Substitutions in a minibinder against Paenibacillus DMP19

The binder covered a mostly helical surface of the DNA mimic protein DMP19 C-terminal domain-containing protein from Paenibacillus. A glycine-rich stretch lay at the centre of this surface, bordered by acidic and aromatic side chains.

Target sequence: MDKETVWQSIWQKVENDGQSSLNKYERIWLNVDGLIGDVNGGGLISFFYNHGADNYKETIEDLETIGAESAITLVNNIGSMFPDGVPPVNIEERNEIIDSWEHDELNEFFENLDEQFYAIMDDLENKLEPVIAEAIKLADE

Starting binder, 64 residues: MEEFYERFRDKYKTPEGRKEAIRLMREELESLGIEVPDDFDSDGNYLKSYYIFKQAYRKYLLNR

This is the structural model for those sequences.
């Protein structure tokens, strides 16, 4: 199967049966690609404002599995700002907290994190490529 | 992942760029035949607009 067909099947699995229905490589692909997409589309804070951070714990684990320690550090800079040092799983609770922050004071901080993330983005994508290849290979079996 | 998201990287950093990014998101949804939600940019909050865009786009991908 081609990459796009496998990607579509991953989203169908999540919709039908939840993220737990994914194999190791599909889960890493889903979570890490989602993080990359949010940084590109709205900055690192957008990962937390979107459903990506519903799976914050799993995303940290998946980044660790591919050796993406720099990305973990950057994600945790925002993750640790939440009351218990980790973002709530519930998006409505999470976004209420984010909406309470002084964004005028935090804009420079968020922009700095985004620039640091851009600087490691190519390396992160390179670490993700073997995982994608394995997910595609397993989909053909 | 998607070339579309990369084009927002340099835009969401400034107020002018965020307005352009919102326009591009609307154009993308329209080009795909996706009805643009009425509340897409109602608050002037880029985080909320980006979230709404992602949900609309995901729904499209699941139903194509």
């Amino acid at each position: 199967m081609d990459k796009e067909t496998v990607w579509q099947s991953i989203w169908q699995k999540v919709e039908n049966d939840g993220q737990s229905s994914l194999n190791k490589y599909e889960r890493i692909w889903l979570n890490v690609d989602g993080l990359i997409g949010d940084v590109n589309g709205g900055g690192l804070i957008s990962f937390f404002y979107n459903h990506g951070a519903d799976n914050y714990k799993e995303t940290i684990e998946d980044l660790e599995t591919i050796g993406a320690e720099s990305a973990i550090t950057l994600v945790n800079n925002i993750g640790s700002m939440f009351p218990d040092g980790v973002p709530p799983v519930n998006i409505e609770e999470r976004n209420e907290i984010i909406d309470s922050w002084e964004h005028d004071e935090l804009n420079e901080f968020f922009e700095n994190l985004d620039e640091q993330f851009y600087a490691i983005m190519d390396d992160l994508e390179n670490k993700l490529e073997p995982v994608i290849a394995e997910a595609i290979k397993l989909a053909d079996e | 992942m998607e070339e579309f998201y990369e084009r927002f990287r340099d835009k969401y950093k400034t107020p002018e760029g965020r307005k352009e990014a919102i326009r591009l998101m609307r154009e993308e949804l329209e080009s795909l035949g996706i009805e643009v939600p009425d509340d897409f940019d109602s608050d002037g909050n880029y985080l909320k607009s980006y979230y709404i865009f992602k949900q609309a786009y995901r729904k499209y991908l699941l139903n194509r």

All structures and binding outcomes were computed, and none was measured. Substituted residues below are the binder's, and their contact partners are the target's. Each step began from the current lead, initially the starting binder, and substitutions were retained only where stated.

Step 1. The variant carried arginine in place of Glu2 and Tyr12, leucine in place of Tyr5 and isoleucine in place of Leu61. In helix 1, Glu2 had no steady partner, while both tyrosines lay against the stretch around Gly41; Leu61, in helix 3, grazed Gln8. Predicted affinity increased, and this became the current lead. Arg2 formed salt bridges with Asp122 and Glu125, Arg12 paired with Asp114, and Ile61 met Trp11. Better charge complementarity probably helped, although no substitution was isolated.

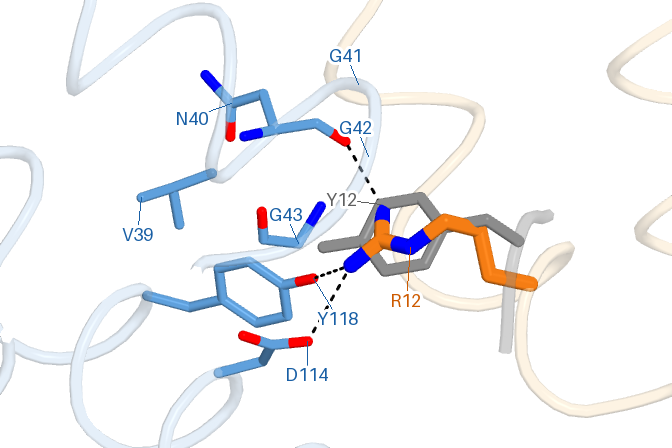
Arginine (orange) in place of Tyr12 (gray), with target residues including Asn40, Asp114 and Tyr118 (blue). In every panel, a dashed line is a polar contact in that particular model; the text follows the consensus of the predictions, so the two can differ.

Step 2. Arginine was put in place of Lys59, a helix 3 residue without a lasting contact. The design scored level with the current lead. Arginine also found no partner, which probably explained the tie.

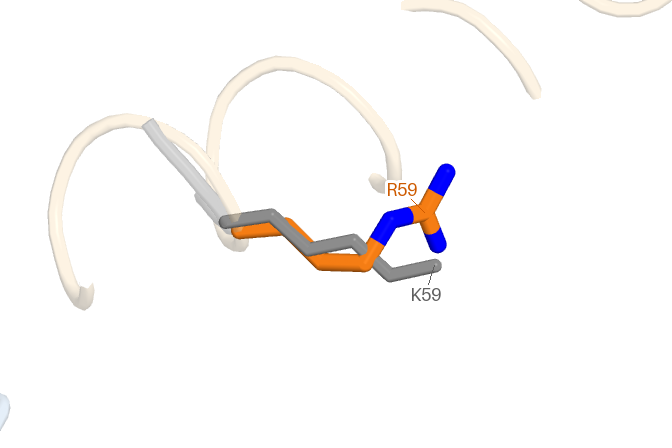
Arginine in place of Lys59, with no target residue near enough to draw.

Step 3. Leucine stood in place of Arg9 and Lys54, methionine in place of Arg58 and valine in place of Arg64. Arg9 had hydrogen-bonded to Asn40, and the others had paired with Asp38, Glu15 and Glu4, respectively. Predicted affinity fell steeply. No reliable binding arrangement emerged, perhaps because four positive charges facing an acidic target were removed together.

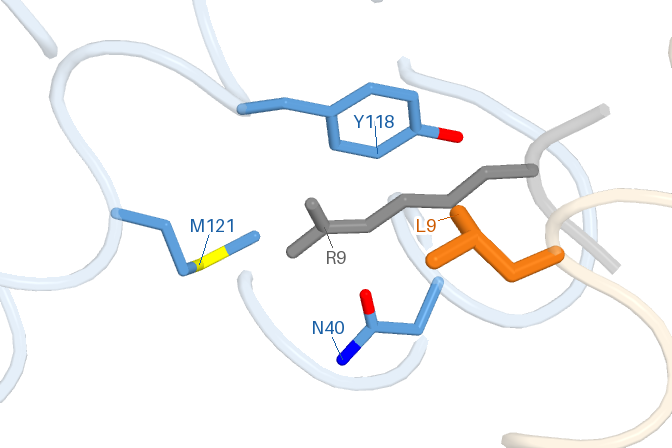
Leucine in place of Arg9, beside target Asn40, Tyr118 and Met121.

Step 4. This step put glutamine in place of Arg2, isoleucine in place of Tyr46, glutamate in place of Lys48 and arginine in place of Lys54. Their respective partners had included Glu125, the Gly41 backbone, Tyr49 and Asp38. The variant underperformed in silico. Gln2 hydrogen-bonded to Asp33 and Asn40 and Arg54 still paired with Asp38, but Ile46 disengaged. The lost backbone bond and more negative charge may both have mattered.

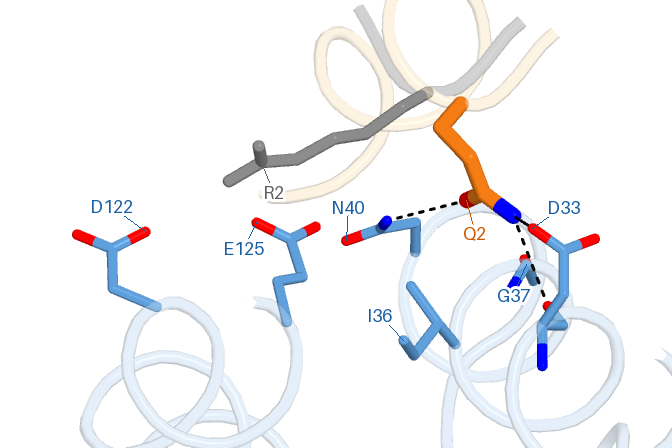
Glutamine in place of Arg2, near target Asp33, Asn40, Asp122 and Glu125.

Step 5. Lysine went in place of Arg12, asparagine in place of Gln55, phenylalanine in place of Arg58 and tryptophan in place of Arg64. The arginines had paired with Asp114, Glu15 and Glu4, while Gln55 skimmed His51. The design scored far below the current lead. It could not be placed with confidence, possibly because aromatic rings could not replace salt bridges.

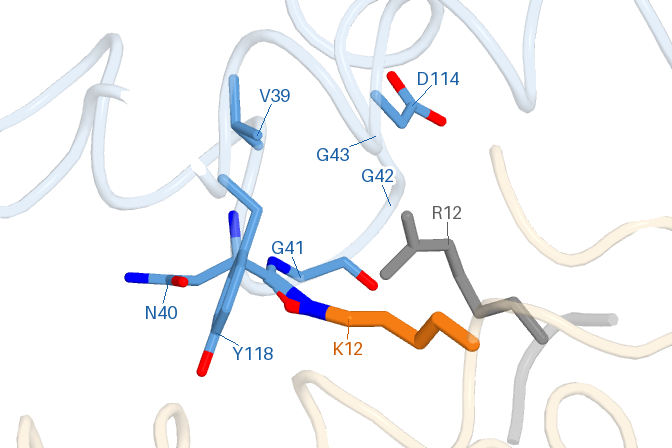
Lysine in place of Arg12, with target Asn40, Asp114 and Tyr118.

Step 6. Leucine was tried in place of Phe8, which rested on Gly41. The variant was predicted to bind more tightly and became the current lead. Leu8 kept that contact, while binder Arg9 and Arg12 gained hydrogen bonds to the backbones of Asn40 and Val39. The smaller side chain may have let helix 1 settle closer, although salt bridges to Asp114 and Glu115 were lost.

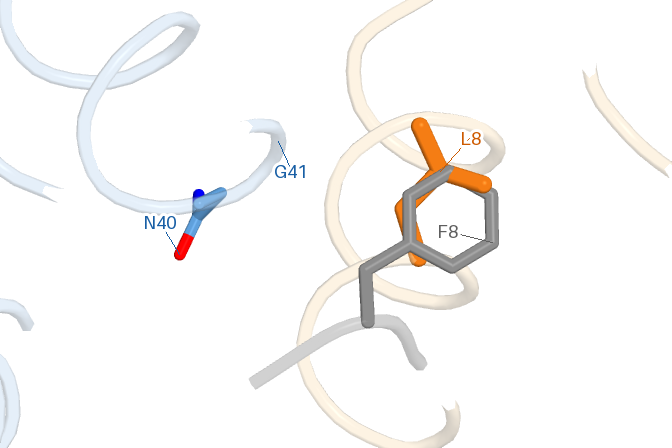
Leucine in place of Phe8, beside target Asn40 and Gly41.

Step 7. The substitutions were serine in place of Leu5, methionine in place of Arg9 and Arg12, and asparagine in place of Leu62. Leu5 had covered Gly37 and Gly41, both arginines had hydrogen-bonded to Asn40, and Leu62 had leaned on Trp11. Predicted affinity decreased. The methionines retained some packing without side-chain hydrogen bonds, Ser5 reached only Gly37, and Asn62 left Trp11. Polar and nonpolar losses probably combined.

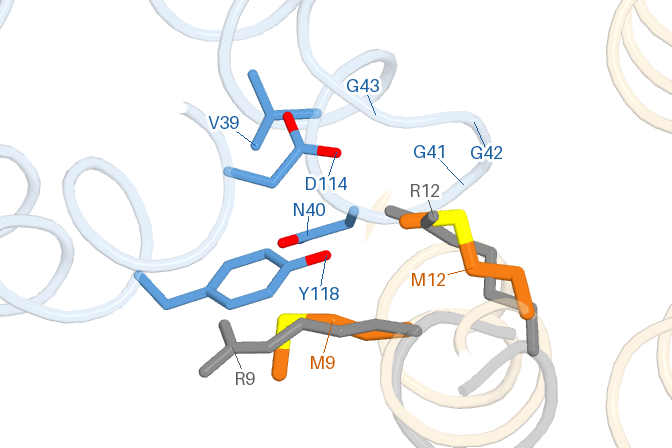
Methionine in place of Arg12 and Arg9, near target Asn40, Gly42 and Tyr118.

Step 8. Threonine was introduced in place of Leu5, Arg9 and Tyr50, with serine in place of Tyr46. All four had contacted Asn40 or Gly41. The variant underperformed heavily in silico. Its placement was uncertain, and short polar side chains plausibly could not cover the glycine-rich stretch.

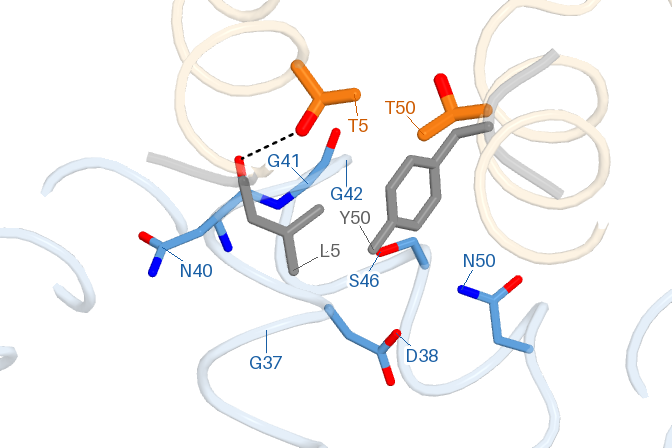
Threonine in place of Tyr50 and Leu5, around target Gly37, Asp38 and Gly41.

Step 9. Helix 3 received histidine in place of Leu47, tryptophan in place of Lys48, valine in place of Tyr51 and serine in place of Arg58. The first three had touched Tyr49, Lys48 only lightly, and Arg58 had met His51. Binding was predicted to be much weaker. His47 hydrogen-bonded to Ser46, Trp48 found no partner and binder Gln55 lost its bond to His51. These modest changes did not explain so large a drop.

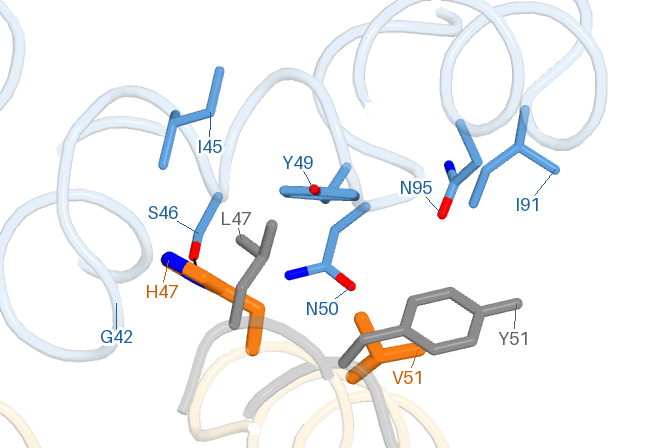
Histidine in place of Leu47 and valine in place of Tyr51, near target Ser46 and Tyr49.

Step 10. The design had phenylalanine in place of Tyr50, asparagine in place of Tyr51, threonine in place of Lys54 and proline in place of Arg58. Tyr50 and Lys54 had bonded to Asp38, while Tyr51 touched Tyr49 and Arg58 touched His51. It scored below the current lead. Asn51 gained hydrogen bonds to Tyr49 and Asn50, but both polar links to Asp38 vanished, and proline may have strained the helix.

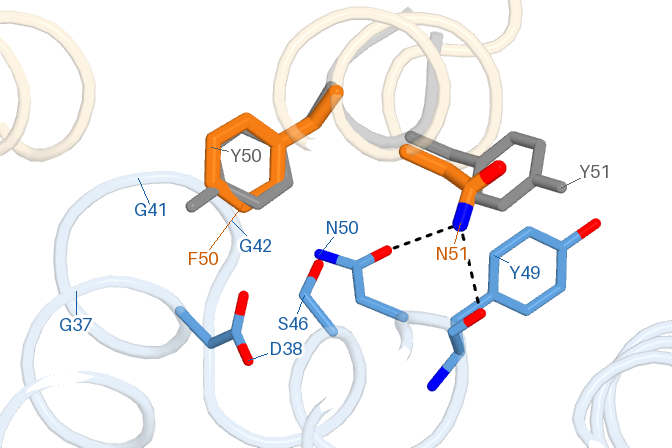
Phenylalanine in place of Tyr50 and asparagine in place of Tyr51, with target Asp38, Tyr49 and Asn50.

Step 11. Phenylalanine was tested alone in place of Tyr50, which hydrogen-bonded to Asp38. Predicted affinity decreased. The ring still covered Asp38, Gly41, Gly42 and Ser46, pointing to the missing hydroxyl as the likely cause.

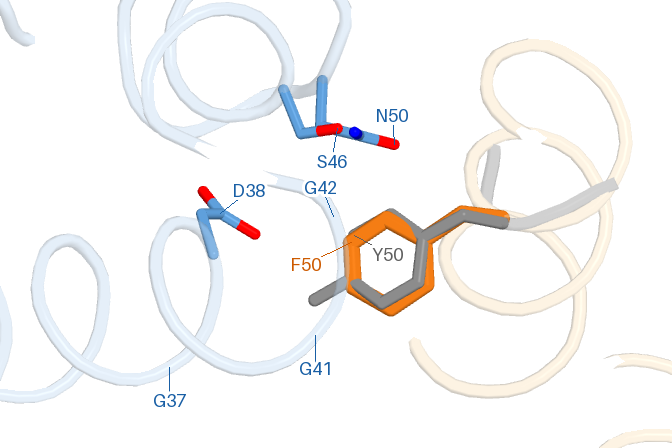
Phenylalanine in place of Tyr50, beside target Asp38, Gly41 and Ser46.

Step 12. This step combined glutamine in place of Leu5, isoleucine in place of Arg9, leucine in place of Arg12 and threonine in place of Tyr50. All had lined the central stretch from Gly37 to Gly42. The variant scored far below the current lead. No dependable complex was obtained, probably because both helices lost central contacts at once.

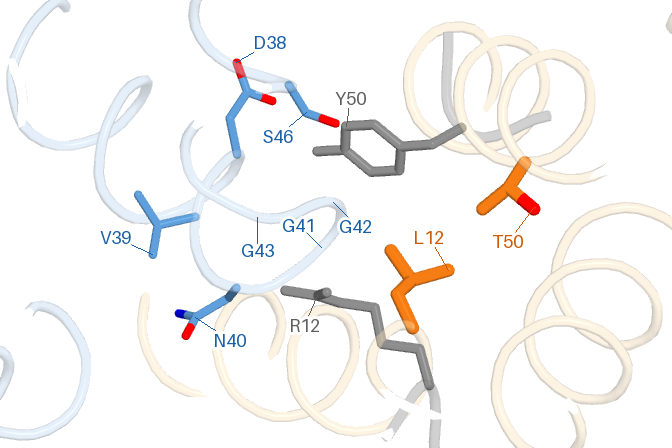
Threonine in place of Tyr50 and leucine in place of Arg12, overlaid on the earlier pose near target Asp38 to Gly43.

Step 13. Tyrosine went in place of Leu5, phenylalanine in place of Leu8, serine in place of Asn45 and leucine in place of Ile61. The leucines had touched Gly41 and Ile61 had touched Trp11; Asn45, in a loop, lacked a steady partner. The design underperformed in silico. Salt bridges to Asp114 and Glu115 returned, but the backbone bonds gained in step 6 disappeared, again suggesting that bulky rings held helix 1 away.

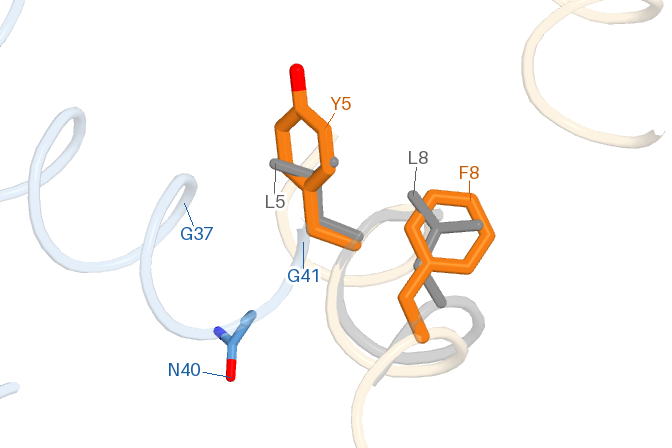
Tyrosine in place of Leu5 and phenylalanine in place of Leu8, by target Gly37, Asn40 and Gly41.

Step 14. The variant carried lysine in place of Glu6, phenylalanine in place of Tyr50, valine in place of Lys54 and isoleucine in place of Leu62. Glu6 had faced the like-charged Glu125, Tyr50 and Lys54 had bonded to Asp38, and Leu62 had met Trp11 and Glu15. It outperformed the current lead in silico and replaced it. Lys6 paired with Glu125, and the Ile62 backbone hydrogen-bonded to Gln8 and Gln12. These gains presumably outweighed the losses at Asp38, since Phe50 alone had been unfavorable.

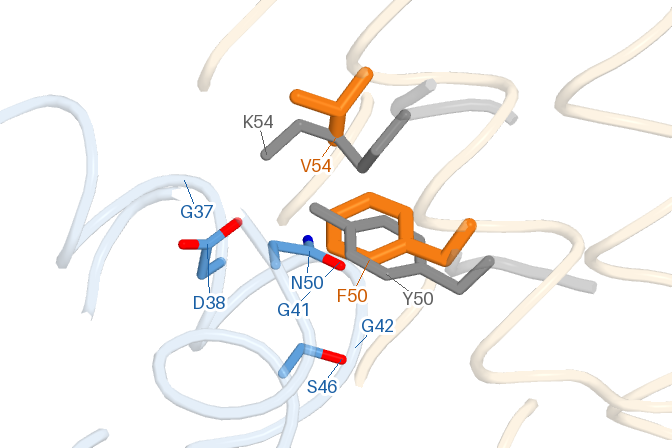
Phenylalanine in place of Tyr50 and valine in place of Lys54, near target Asp38 and Asn50.

Step 15. Serine stood in place of Arg2, glutamate in place of Leu5, lysine in place of Val54 and asparagine in place of Gln55. Arg2 had paired with Asp33 and Glu125, Leu5 had covered Gly37, Asn40 and Gly41, and the others made only glancing contacts. The design was predicted to bind more weakly. Lys54 regained Asp38, but Ser2 disengaged and Glu5 brought negative charge toward an acidic surface, probably a poor exchange.

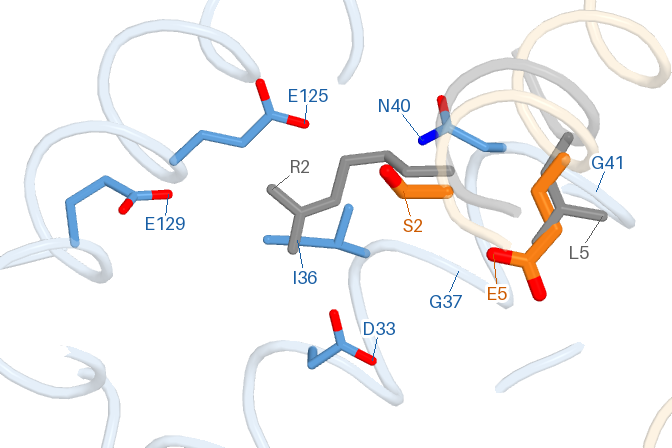
Glutamate in place of Leu5 and serine in place of Arg2, with target Asp33, Gly37 and Glu125.

Step 16. The substitutions were tyrosine in place of Arg9, histidine in place of Arg12, leucine in place of Tyr46 and threonine in place of Phe50. Each original residue had engaged Asn40 or Gly41. Predicted affinity decreased sharply. The binder shifted, His12 and Leu46 lost contact, Tyr9 kept only Tyr118 and Thr50 only Gly41, suggesting that the replaced residues had jointly anchored the interface.

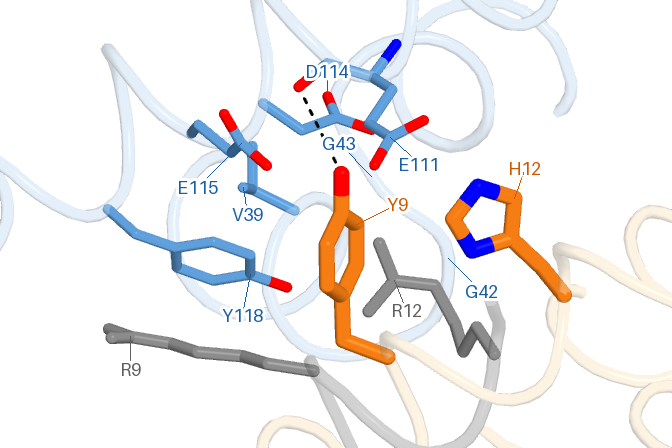
Histidine in place of Arg12 and tyrosine in place of Arg9, near target Gly42, Asp114 and Tyr118.

Step 17. Glutamine was put in place of Tyr51, which lay against Tyr49, Asn50 and His51. Predicted affinity was essentially unchanged. Gln51 hydrogen-bonded to Asn95 and the Tyr49 backbone, apparently compensating for the ring.

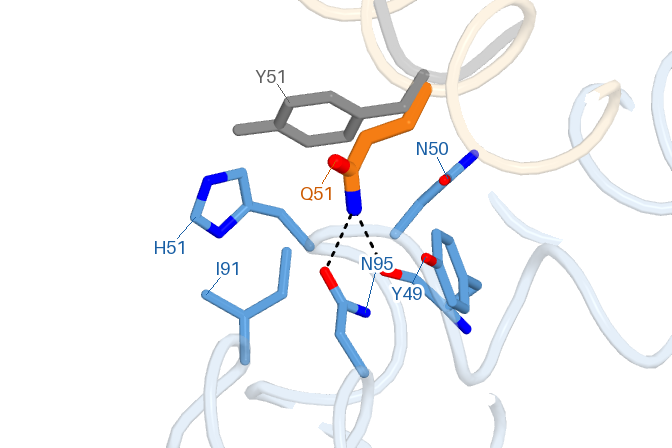
Glutamine in place of Tyr51, among target Tyr49, His51 and Asn95.

Step 18. The design had isoleucine in place of Leu8, tryptophan in place of Leu47, tyrosine in place of Arg58 and methionine in place of Ile62. Leu8 had touched Gly41, Leu47 had met Ile45 and Tyr49, and the others had contacted Trp11 and Glu15. It scored below the current lead. Ile8 only grazed Gly41, Trp47 moved to Gly42, and Tyr58 lacked the Glu15 salt bridge; any of these could have contributed.

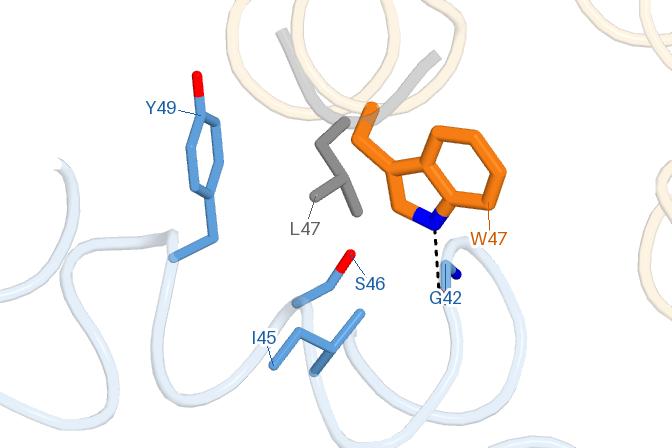
Tryptophan in place of Leu47, beside target Gly42, Ile45 and Tyr49.

Step 19. Glutamate went in place of Asp10 and Gln55, asparagine in place of Tyr51 and lysine in place of Arg58. Asp10 had sat near Glu115, Tyr51 and Gln55 by His51, and Arg58 against Trp11 and Glu15. The variant scored about the same as the current lead. Asn51 hydrogen-bonded to Asn50 and Glu55 rested on His51, perhaps offsetting lost salt bridges from binder positions 6 and 58.

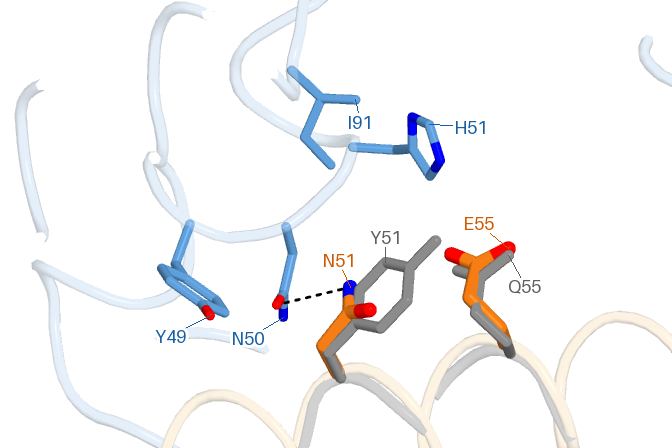
Asparagine in place of Tyr51 and glutamate in place of Gln55, near target Asn50 and His51.

The best design came from step 14, retained the substitutions of steps 1 and 6, and scored far above the starting binder, with a confidently predicted interface.

Final sequence: MREFLKRLRDKRKTPEGRKEAIRLMREELESLGIEVPDDFDSDGNYLKSFYIFVQAYRKYIINR

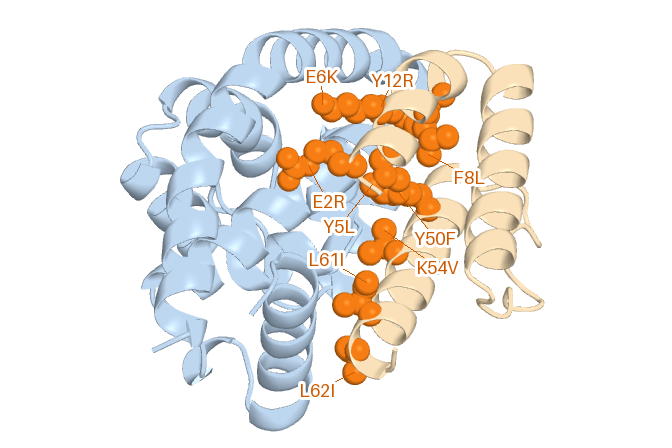
The final complex, with the target pale blue, the binder pale orange and side chains differing from the start as orange spheres.

Overall, the predictions favored close coverage of target Gly37 to Gly42, surrounded by positive charge. On binder helix 1, this meant leucine at positions 5 and 8, hydrogen-bonding arginines at 9 and 12, and basic residues at 2 and 6 facing target Glu125. On helix 3, it meant Tyr46 reaching the target backbone, leucine at 47 and a ring at 50, where tyrosine beat phenylalanine in direct comparison. Aliphatic residues at 61 and 62 covered target Trp11, while binder Arg58 and Arg64 paired with nearby glutamates. Positions 51 and 59 tolerated some polar replacements. Although most evidence came from combined substitutions, the predictions disfavored phenylalanine at 8, short side chains at the central contacts and wholesale removal of positive charge.